Researcher: The target is a Septum formation-related domain-containing protein from Psychrobacter, or possibly one domain of it: MKYRWVAMMMLAILGVSCSQQDSQSIVVDSEVNDLLVGMCFDDPSEEDIIIDEARNTAADNFPIVDCQALHDNEIYYIFNLPEAKEYVETETLLNSMLDVCEDKFKGYVGKSYKKSYYEMSVLTPTVTSWEDGDREVVCYAFHPNGKKIDFPLKDINE

The starting design is a 79-residue minibinder: MDELTKQLEAFADEIAEAIEKLSGRTDSEEEKRRLEVLAAQLEYLAFFYREMGMDAEEVQEELDEIKEEFREVIKEVEQ

Structure prediction before any mutation:
Amino acid sequence: MKYRWVAMMMLAILGVSCSQQDSQSIVVDSEVNDLLVGMCFDDPSEEDIIIDEARNTAADNFPIVDCQALHDNEIYYIFNLPEAKEYVETETLLNSMLDVCEDKFKGYVGKSYKKSYYEMSVLTPTVTSWEDGDREVVCYAFHPNGKKIDFPLKDINE
Amino acid sequence: MDELTKQLEAFADEIAEAIEKLSGRTDSEEEKRRLEVLAAQLEYLAFFYREMGMDAEEVQEELDEIKEEFREVIKEVEQ
Repeated sequence: MKYRWVAMMMLAILGVSCSQQDSQSIVVDSEVNDLLVGMCFDDPSEEDIIIDEARNTAADNFPIVDCQALHDNEIYYIFNLPEAKEYVETETLLNSMLDVCEDKFKGYVGKSYKKSYYEMSVLTPTVTSWEDGDREVVCYAFHPNGKKIDFPLKDINE
Repeated sequence: MDELTKQLEAFADEIAEAIEKLSGRTDSEEEKRRLEVLAAQLEYLAFFYREMGMDAEEVQEELDEIKEEFREVIKEVEQ
């Protein structure tokens, strides 16, 4: 099983009465399928979420769902980090991954991230999944306010 | 090869040499670990610059920060 961090930019989501969901990182584990661009998945259930000291959230199970059915998230870009001797989870590394995801957003959704209605985030390796060979960084998009949608975001131009 | 890439590669060699010099020393374990972290950060920085199109000015700023920390570690080792 592989855990991956989910980078949540929760400061932008925190309203005056916000709940604690910020800075969460979630790990995806897929025993049957590798993650691919265009796949859709649901947020993990609370029982599958692990919150660490840095308020990052890891999870080991994300339900893969048909993009024509109700879903939370859609994968729009995937890349691998280089093979390095050490994996150090730093804010700089996370920001670099998010910048890549932002740059790739327009090519998939049709509208730049800054102008889009949809939000994005990233799934990253953990130290544990790195030791098991995980190098994968997964960019995904979702509806603001946590609403599910039942259509793909490719070329939606919103 | 552009100048920034040359700097990244030369500095990676410099960190690797420093790590090698500390190998086997029992009084510098913390410094060696800090250098290993810097080497990893530099490797990621080079990847994002060369493969993912990170802006050269942003790369230079991060490179300067890594170099500053490297100098601090070397200063502590030489004391």

Where do they meet?

Modeller: Every structure and binding effect here is computed, not measured. The target offers a largely hydrophobic patch, formed by Phe79 on a strand, nearby Leu81, and Leu93, Ser96, Met97 and Val100 on a helix. The binder's second helix lays Tyr44, Phe47, Phe48 and Met52 across it, and also runs along the target loop carrying Pro82 to Val88. Each candidate is built on the best design so far, the incumbent, and compared with it.

Researcher: What does F47M do?

Modeller: Computed binding goes down sharply. Binder Phe47 rests on the target's Phe79 and Pro82, and with methionine there is no reliable placement of the binder. A flexible chain probably substitutes poorly for a flat ring against those two rings.

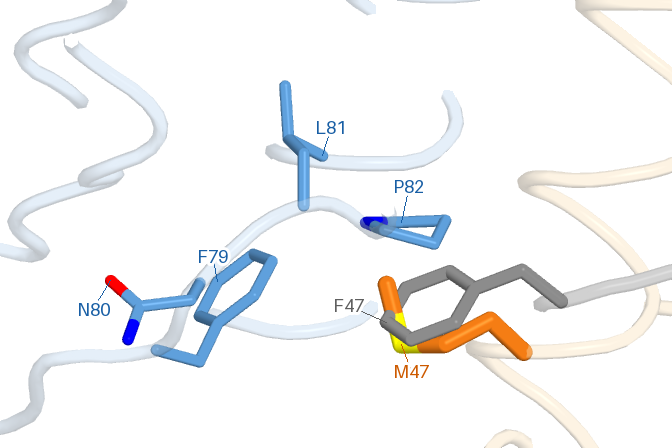
F47M near target Phe79 and Pro82, with the old side chain gray, the new one orange and target residues blue. The close-ups each come from a single predicted structure, whose polar contacts are dashed; the text goes by what most predictions agree on, which may be fewer bonds.

Researcher: And next door, F48L?

Modeller: Predicted binding is weaker. Binder Phe48 spans the hydrophobic patch, whereas leucine keeps target Phe79, Ser96 and Val100 but loses Leu81, Leu93 and Met97. New contacts elsewhere, including a hydrogen bond from binder Gln41 to target Thr90, apparently cannot make up for the smaller side chain.

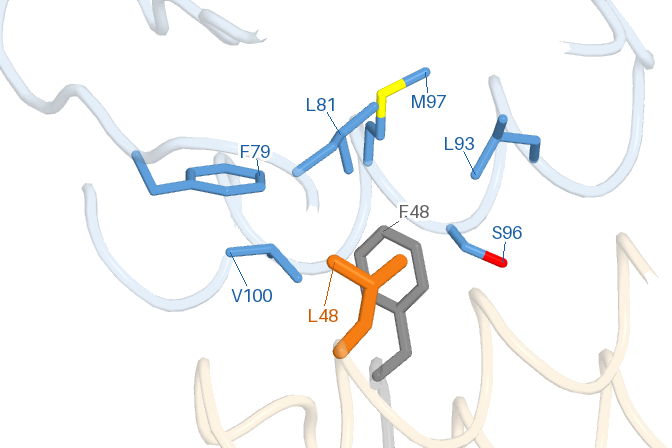
F48L with target Phe79, Leu81, Leu93, Ser96, Met97 and Val100.

Researcher: How does M52I fare?

Modeller: It is predicted to impair binding severely. Binder Met52 lies against target Phe79 and Val100, while the isoleucine candidate has no convincing bound arrangement. Isoleucine is hydrophobic too, so its shorter, branched shape may be the difficulty.

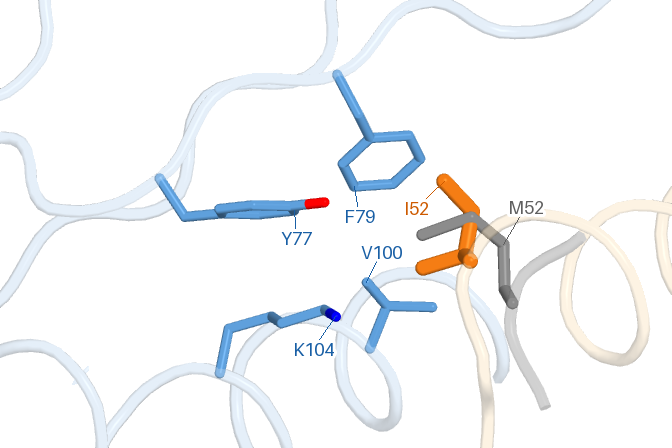
M52I beside target Tyr77, Phe79, Val100 and Lys104.

Researcher: What about F47Y?

Modeller: Computed binding goes down. Tyrosine retains the ring that meets target Phe79 and Pro82, which may be why it costs less than methionine. Its hydroxyl could be awkward to accommodate, but the complex is too uncertain to show that.

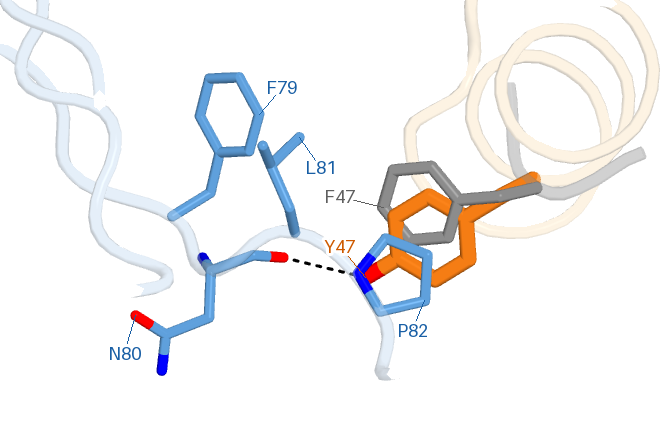
F47Y next to target Phe79, Asn80, Leu81 and Pro82.

Researcher: What happens with M52Q?

Modeller: Predicted binding weakens. A polar amide replaces the methionine tip that touches target Phe79 and Val100, plausibly a poorer match for them. With no dependable structure, contacts cannot explain why it does less harm than isoleucine.

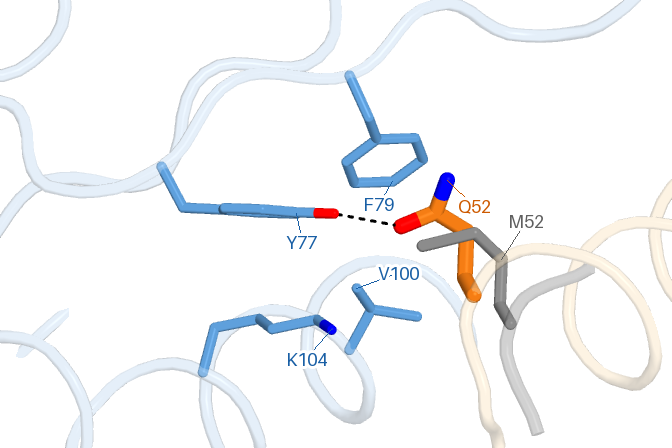
M52Q with target Tyr77, Phe79, Val100 and Lys104.

Researcher: And the pair F48I/M54Q?

Modeller: Computed binding falls a long way, and the binder's position becomes uncertain. Its Phe48 covers the patch, while its Met54, in a loop, only grazes target Ser96. Losing the ring is the likelier cause, though this candidate cannot separate the two mutations.

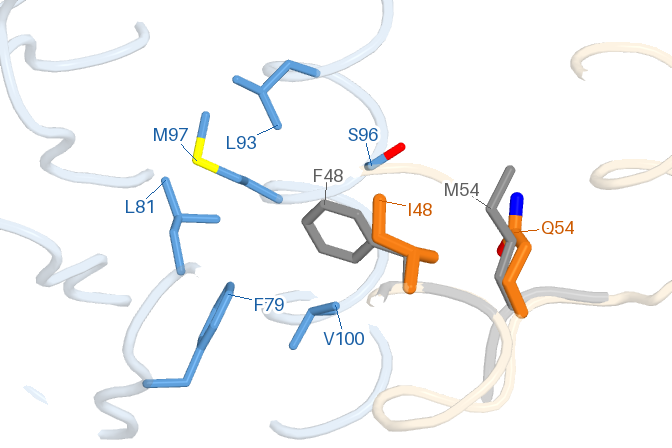
F48I/M54Q laid onto the incumbent's pose, with target Phe79, Leu93, Ser96 and Val100.

Researcher: In the third helix, what does E62S do?

Modeller: Predicted binding is about the same, so the starting design remains the incumbent. Binder Glu62 touches target Thr92, and serine makes no lasting contact, while binder Met52 picks up target Tyr77. The Thr92 contact seems to matter little.

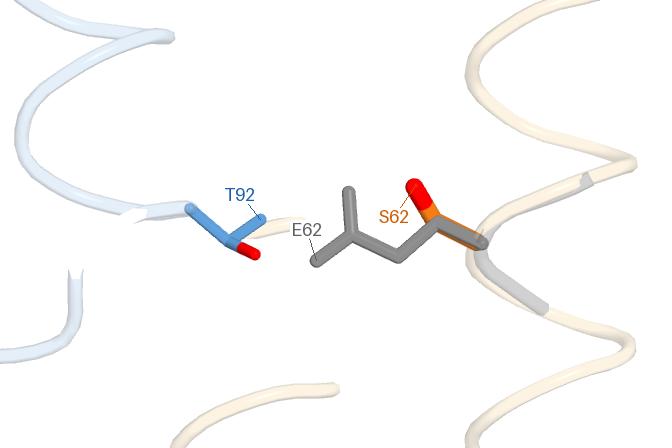
E62S near target Thr92.

Researcher: Back in the second helix, Y44K?

Modeller: That is predicted to impair binding greatly. Binder Tyr44 nestles against target Pro82, Ala84, Leu93 and Trp130, and hydrogen-bonds to the backbone of Glu86. The lysine candidate cannot be placed reliably. Presumably a slender, charged chain cannot replace a broad ring with a polar tip.

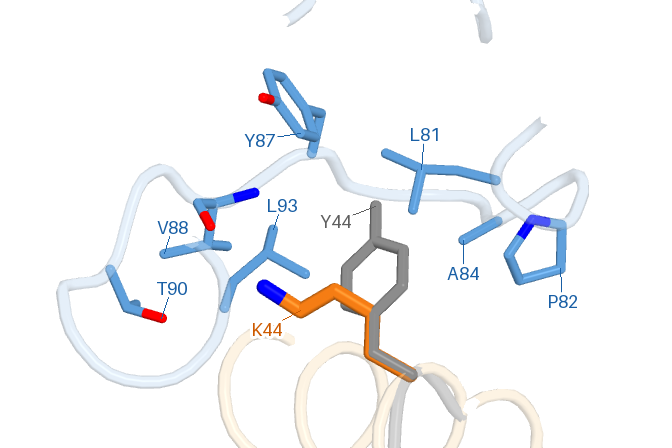
Y44K laid onto the incumbent's pose, with target Pro82, Ala84, Val88 and Leu93.

Researcher: What does A40S do?

Modeller: Computed binding goes up, and this becomes the incumbent. Binder Ala40 simply touches target Glu86; serine keeps that contact and adds a hydrogen bond to its backbone. A small hydroxyl seems well suited to the loop's exposed main chain. Nearby, target Val88 trades binder Val37 for Gln41 and Tyr44, and Tyr44 also reaches target Leu81.

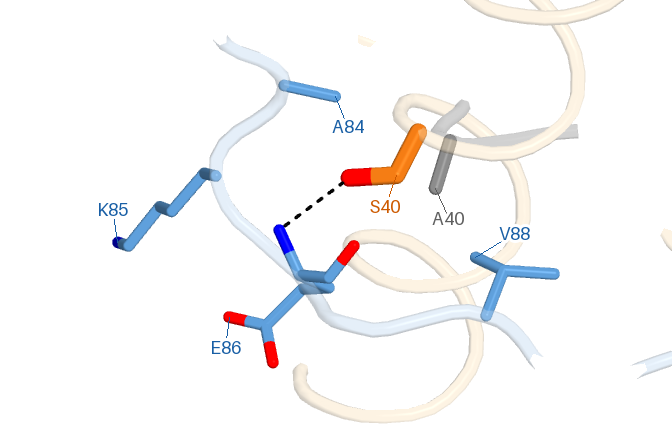
A40S beside target Ala84, Lys85, Glu86 and Val88.

Researcher: With A40S in place, how about M52F?

Modeller: Predicted binding is stronger, making A40S/M52F the incumbent. Phenylalanine keeps methionine's contacts with target Phe79 and Val100 and extends to Tyr77 and Lys104. A large nonpolar ring probably covers this surface in a way that isoleucine and glutamine cannot. Target Val88 returns from binder Gln41 and Tyr44 to Val37, and target Leu81 passes from binder Tyr44 to Phe47.

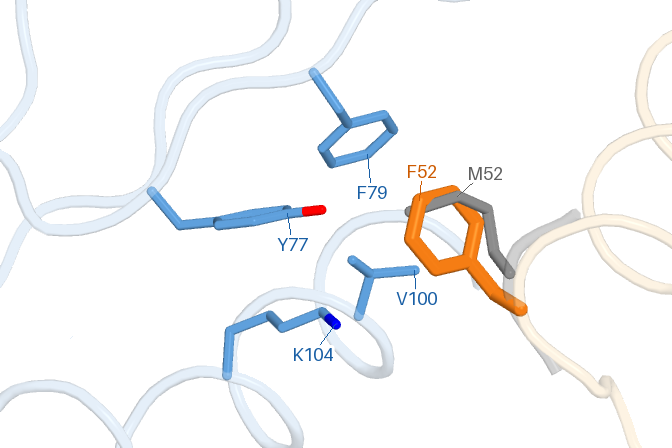
M52F among target Tyr77, Phe79, Val100 and Lys104.

Researcher: What comes of F48I/F52L?

Modeller: Computed binding drops steeply. Binder Ile48 retains only target Leu93 and Ser96, and binder Leu52 only target Val100. Neither reaches target Phe79, as both rings do in the incumbent. Hydrophobic character without enough size appears insufficient, although each mutation's share is unknown.

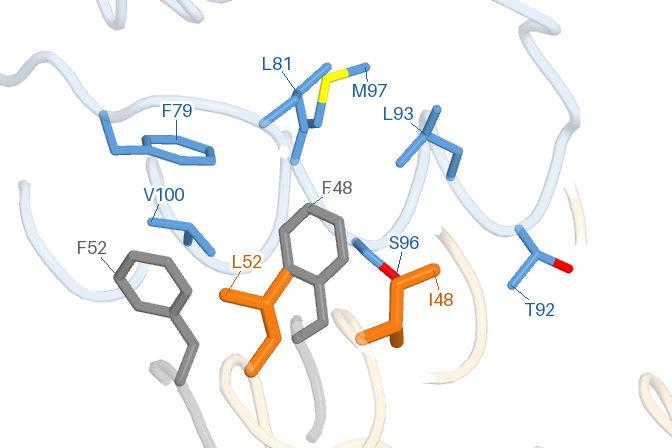
F48I/F52L with target Phe79, Leu93, Ser96 and Val100.

Researcher: And F47Y/F48I?

Modeller: Predicted binding is much weaker. In the incumbent, both phenylalanines touch target Phe79 and Leu81, and this candidate yields no trustworthy contacts to compare. F47Y alone is unfavorable in the starting design, and removing the neighboring ring plausibly adds to the damage.

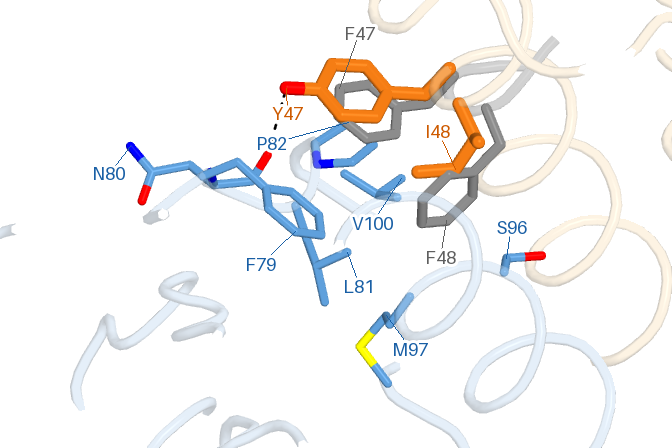
F47Y/F48I near target Phe79, Leu81, Pro82 and Met97.

Researcher: What about two lysines, E36K/F48K?

Modeller: Together they are predicted to impair binding heavily. Binder position 36 swaps a salt bridge with target Lys85 for one with Glu86. Binder Lys48 pairs with target Asp99, hydrogen-bonds to the Ser96 backbone and touches Val100, but abandons the rest of the patch. The binder shifts, its Ser40 losing target Glu86 and its Val37 losing target Val88. The new charge pairs seem a poor exchange for all that.

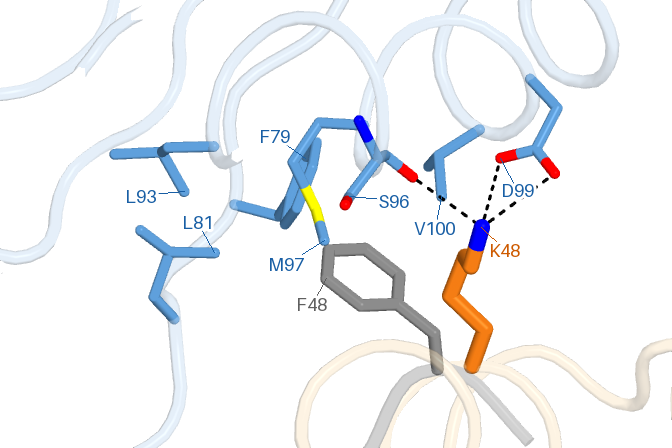
F48K, from E36K/F48K, with target Phe79, Ser96, Asp99 and Val100.

Researcher: And the opposite charge, F48E?

Modeller: Computed binding goes far down, with no credible bound structure. Glutamate would bring a charge where binder Phe48 meets target Leu81, Leu93 and Met97, and burying a charge is costly. Every replacement at 48 is consistent with a need for a large nonpolar ring.

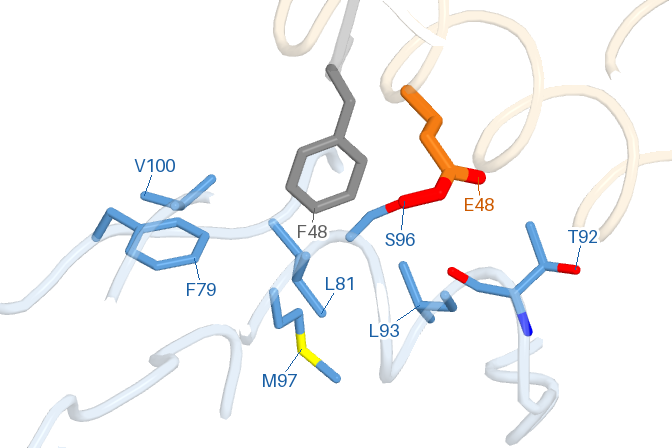
F48E with target Phe79, Leu81, Leu93 and Met97.

Researcher: How does A16D/R33K fare?

Modeller: It is predicted to improve binding, and both mutations join the incumbent. Neither binder Ala16, in the first helix, nor Arg33, in the second, has a steady target contact. Now Asp16 forms a salt bridge with target Lys85, and Lys33 lies against target Glu86 and pairs with its charge.

Binder Ile19 and Ala39 also gain target Lys85, and binder Glu36 gains target Glu86. Meanwhile binder Val37, Ser40 and Glu43 lose their packing against target Val88, Glu86 and Ala84, respectively. Matching the loop's adjacent charges is a plausible explanation, but the credit belongs to the pair.

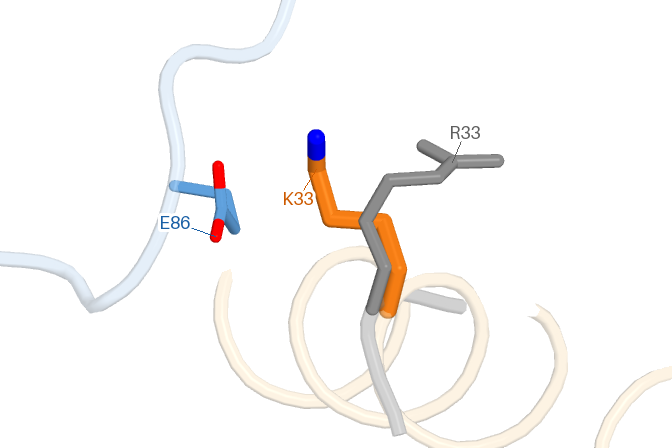
R33K, from A16D/R33K, beside target Glu86.

Researcher: What does E17A do?

Modeller: Computed binding is essentially unchanged, and the incumbent stays. Neither glutamate nor alanine at this position in the binder's first helix engages the target consistently.

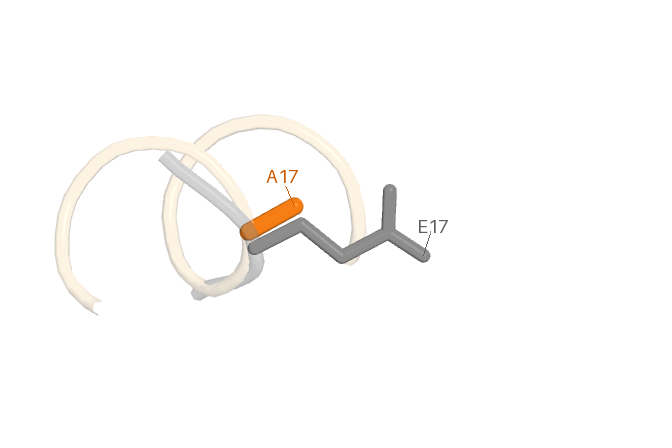
E17A, with no target residue close enough to be drawn.

Researcher: And E36K/Q41L?

Modeller: Predicted binding holds about level, so neither is kept. Binder Lys36 still touches target Lys85, but loses both glutamate's contact with target Glu86 and the like-charge proximity. Binder Leu41 meets target Val88 as glutamine does, and binder Val37 joins it. These effects may be small or may cancel. The result also suggests that F48K is the main liability in E36K/F48K, though the background differs.

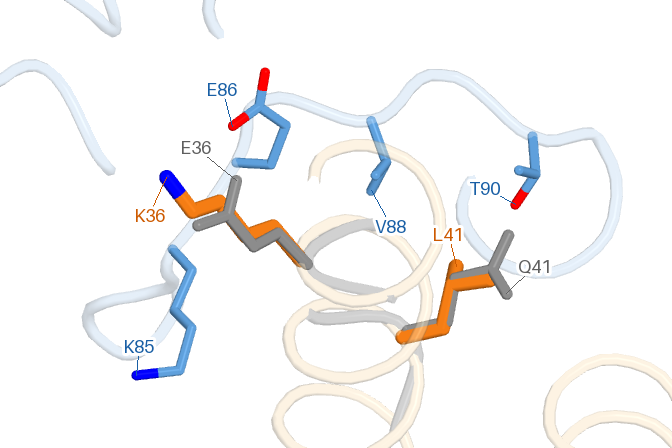
E36K/Q41L with target Lys85, Glu86, Val88 and Thr90.

Researcher: What happens with A39S?

Modeller: There is no appreciable change in computed binding, and the incumbent stands. Serine touches target Lys85 just as binder Ala39 does, while binder Phe52 loses target Lys104. Unlike the serine at 40, this one gains no hydrogen bond to the target, which may explain the difference.

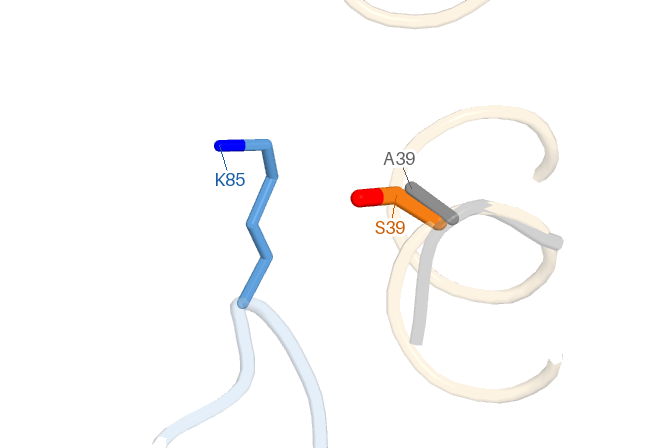
A39S beside target Lys85.

Researcher: Which design is best overall?

Modeller: A16D/R33K/A40S/M52F, with a confidently modelled interface and far stronger predicted binding than the start: MDELTKQLEAFADEIDEAIEKLSGRTDSEEEKKRLEVLASQLEYLAFFYREFGMDAEEVQEELDEIKEEFREVIKEVEQ

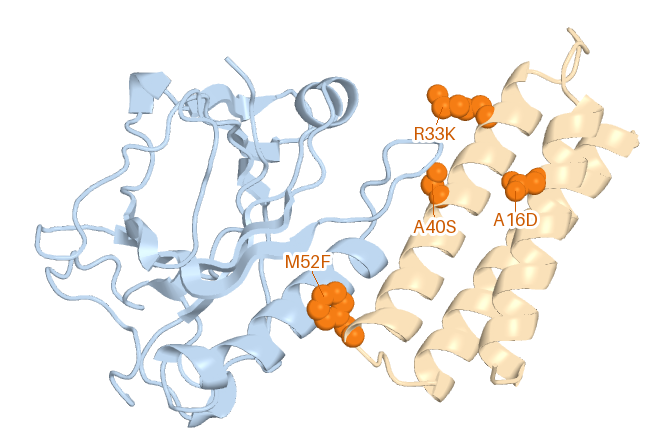
The whole final complex, with the target pale blue, the binder pale orange and the A16D/R33K/A40S/M52F side chains as orange spheres.

Researcher: So what does this target want from a binder?

Modeller: The predictions favor an aromatic face on the binder's second helix. Phe48 spans the hydrophobic patch, Phe47 covers target Phe79 and Pro82, Tyr44 sits between the target's loop and its Leu93, and Phe52 extends coverage to target Tyr77 and Lys104.

Along the loop, they favor polar partners: binder Ser40 to hydrogen-bond with the backbone, and binder Asp16 and Lys33, taken together, to complement target Lys85 and Glu86. Binder positions 17, 39 and 62, and 36 with 41, tolerate the mutations tried without benefit.

They disfavor trading the interface rings for smaller or more flexible chains, adding a hydroxyl at 47, using isoleucine or glutamine at 52, and placing lysine at 44 or either charge at 48, even where a salt bridge can form.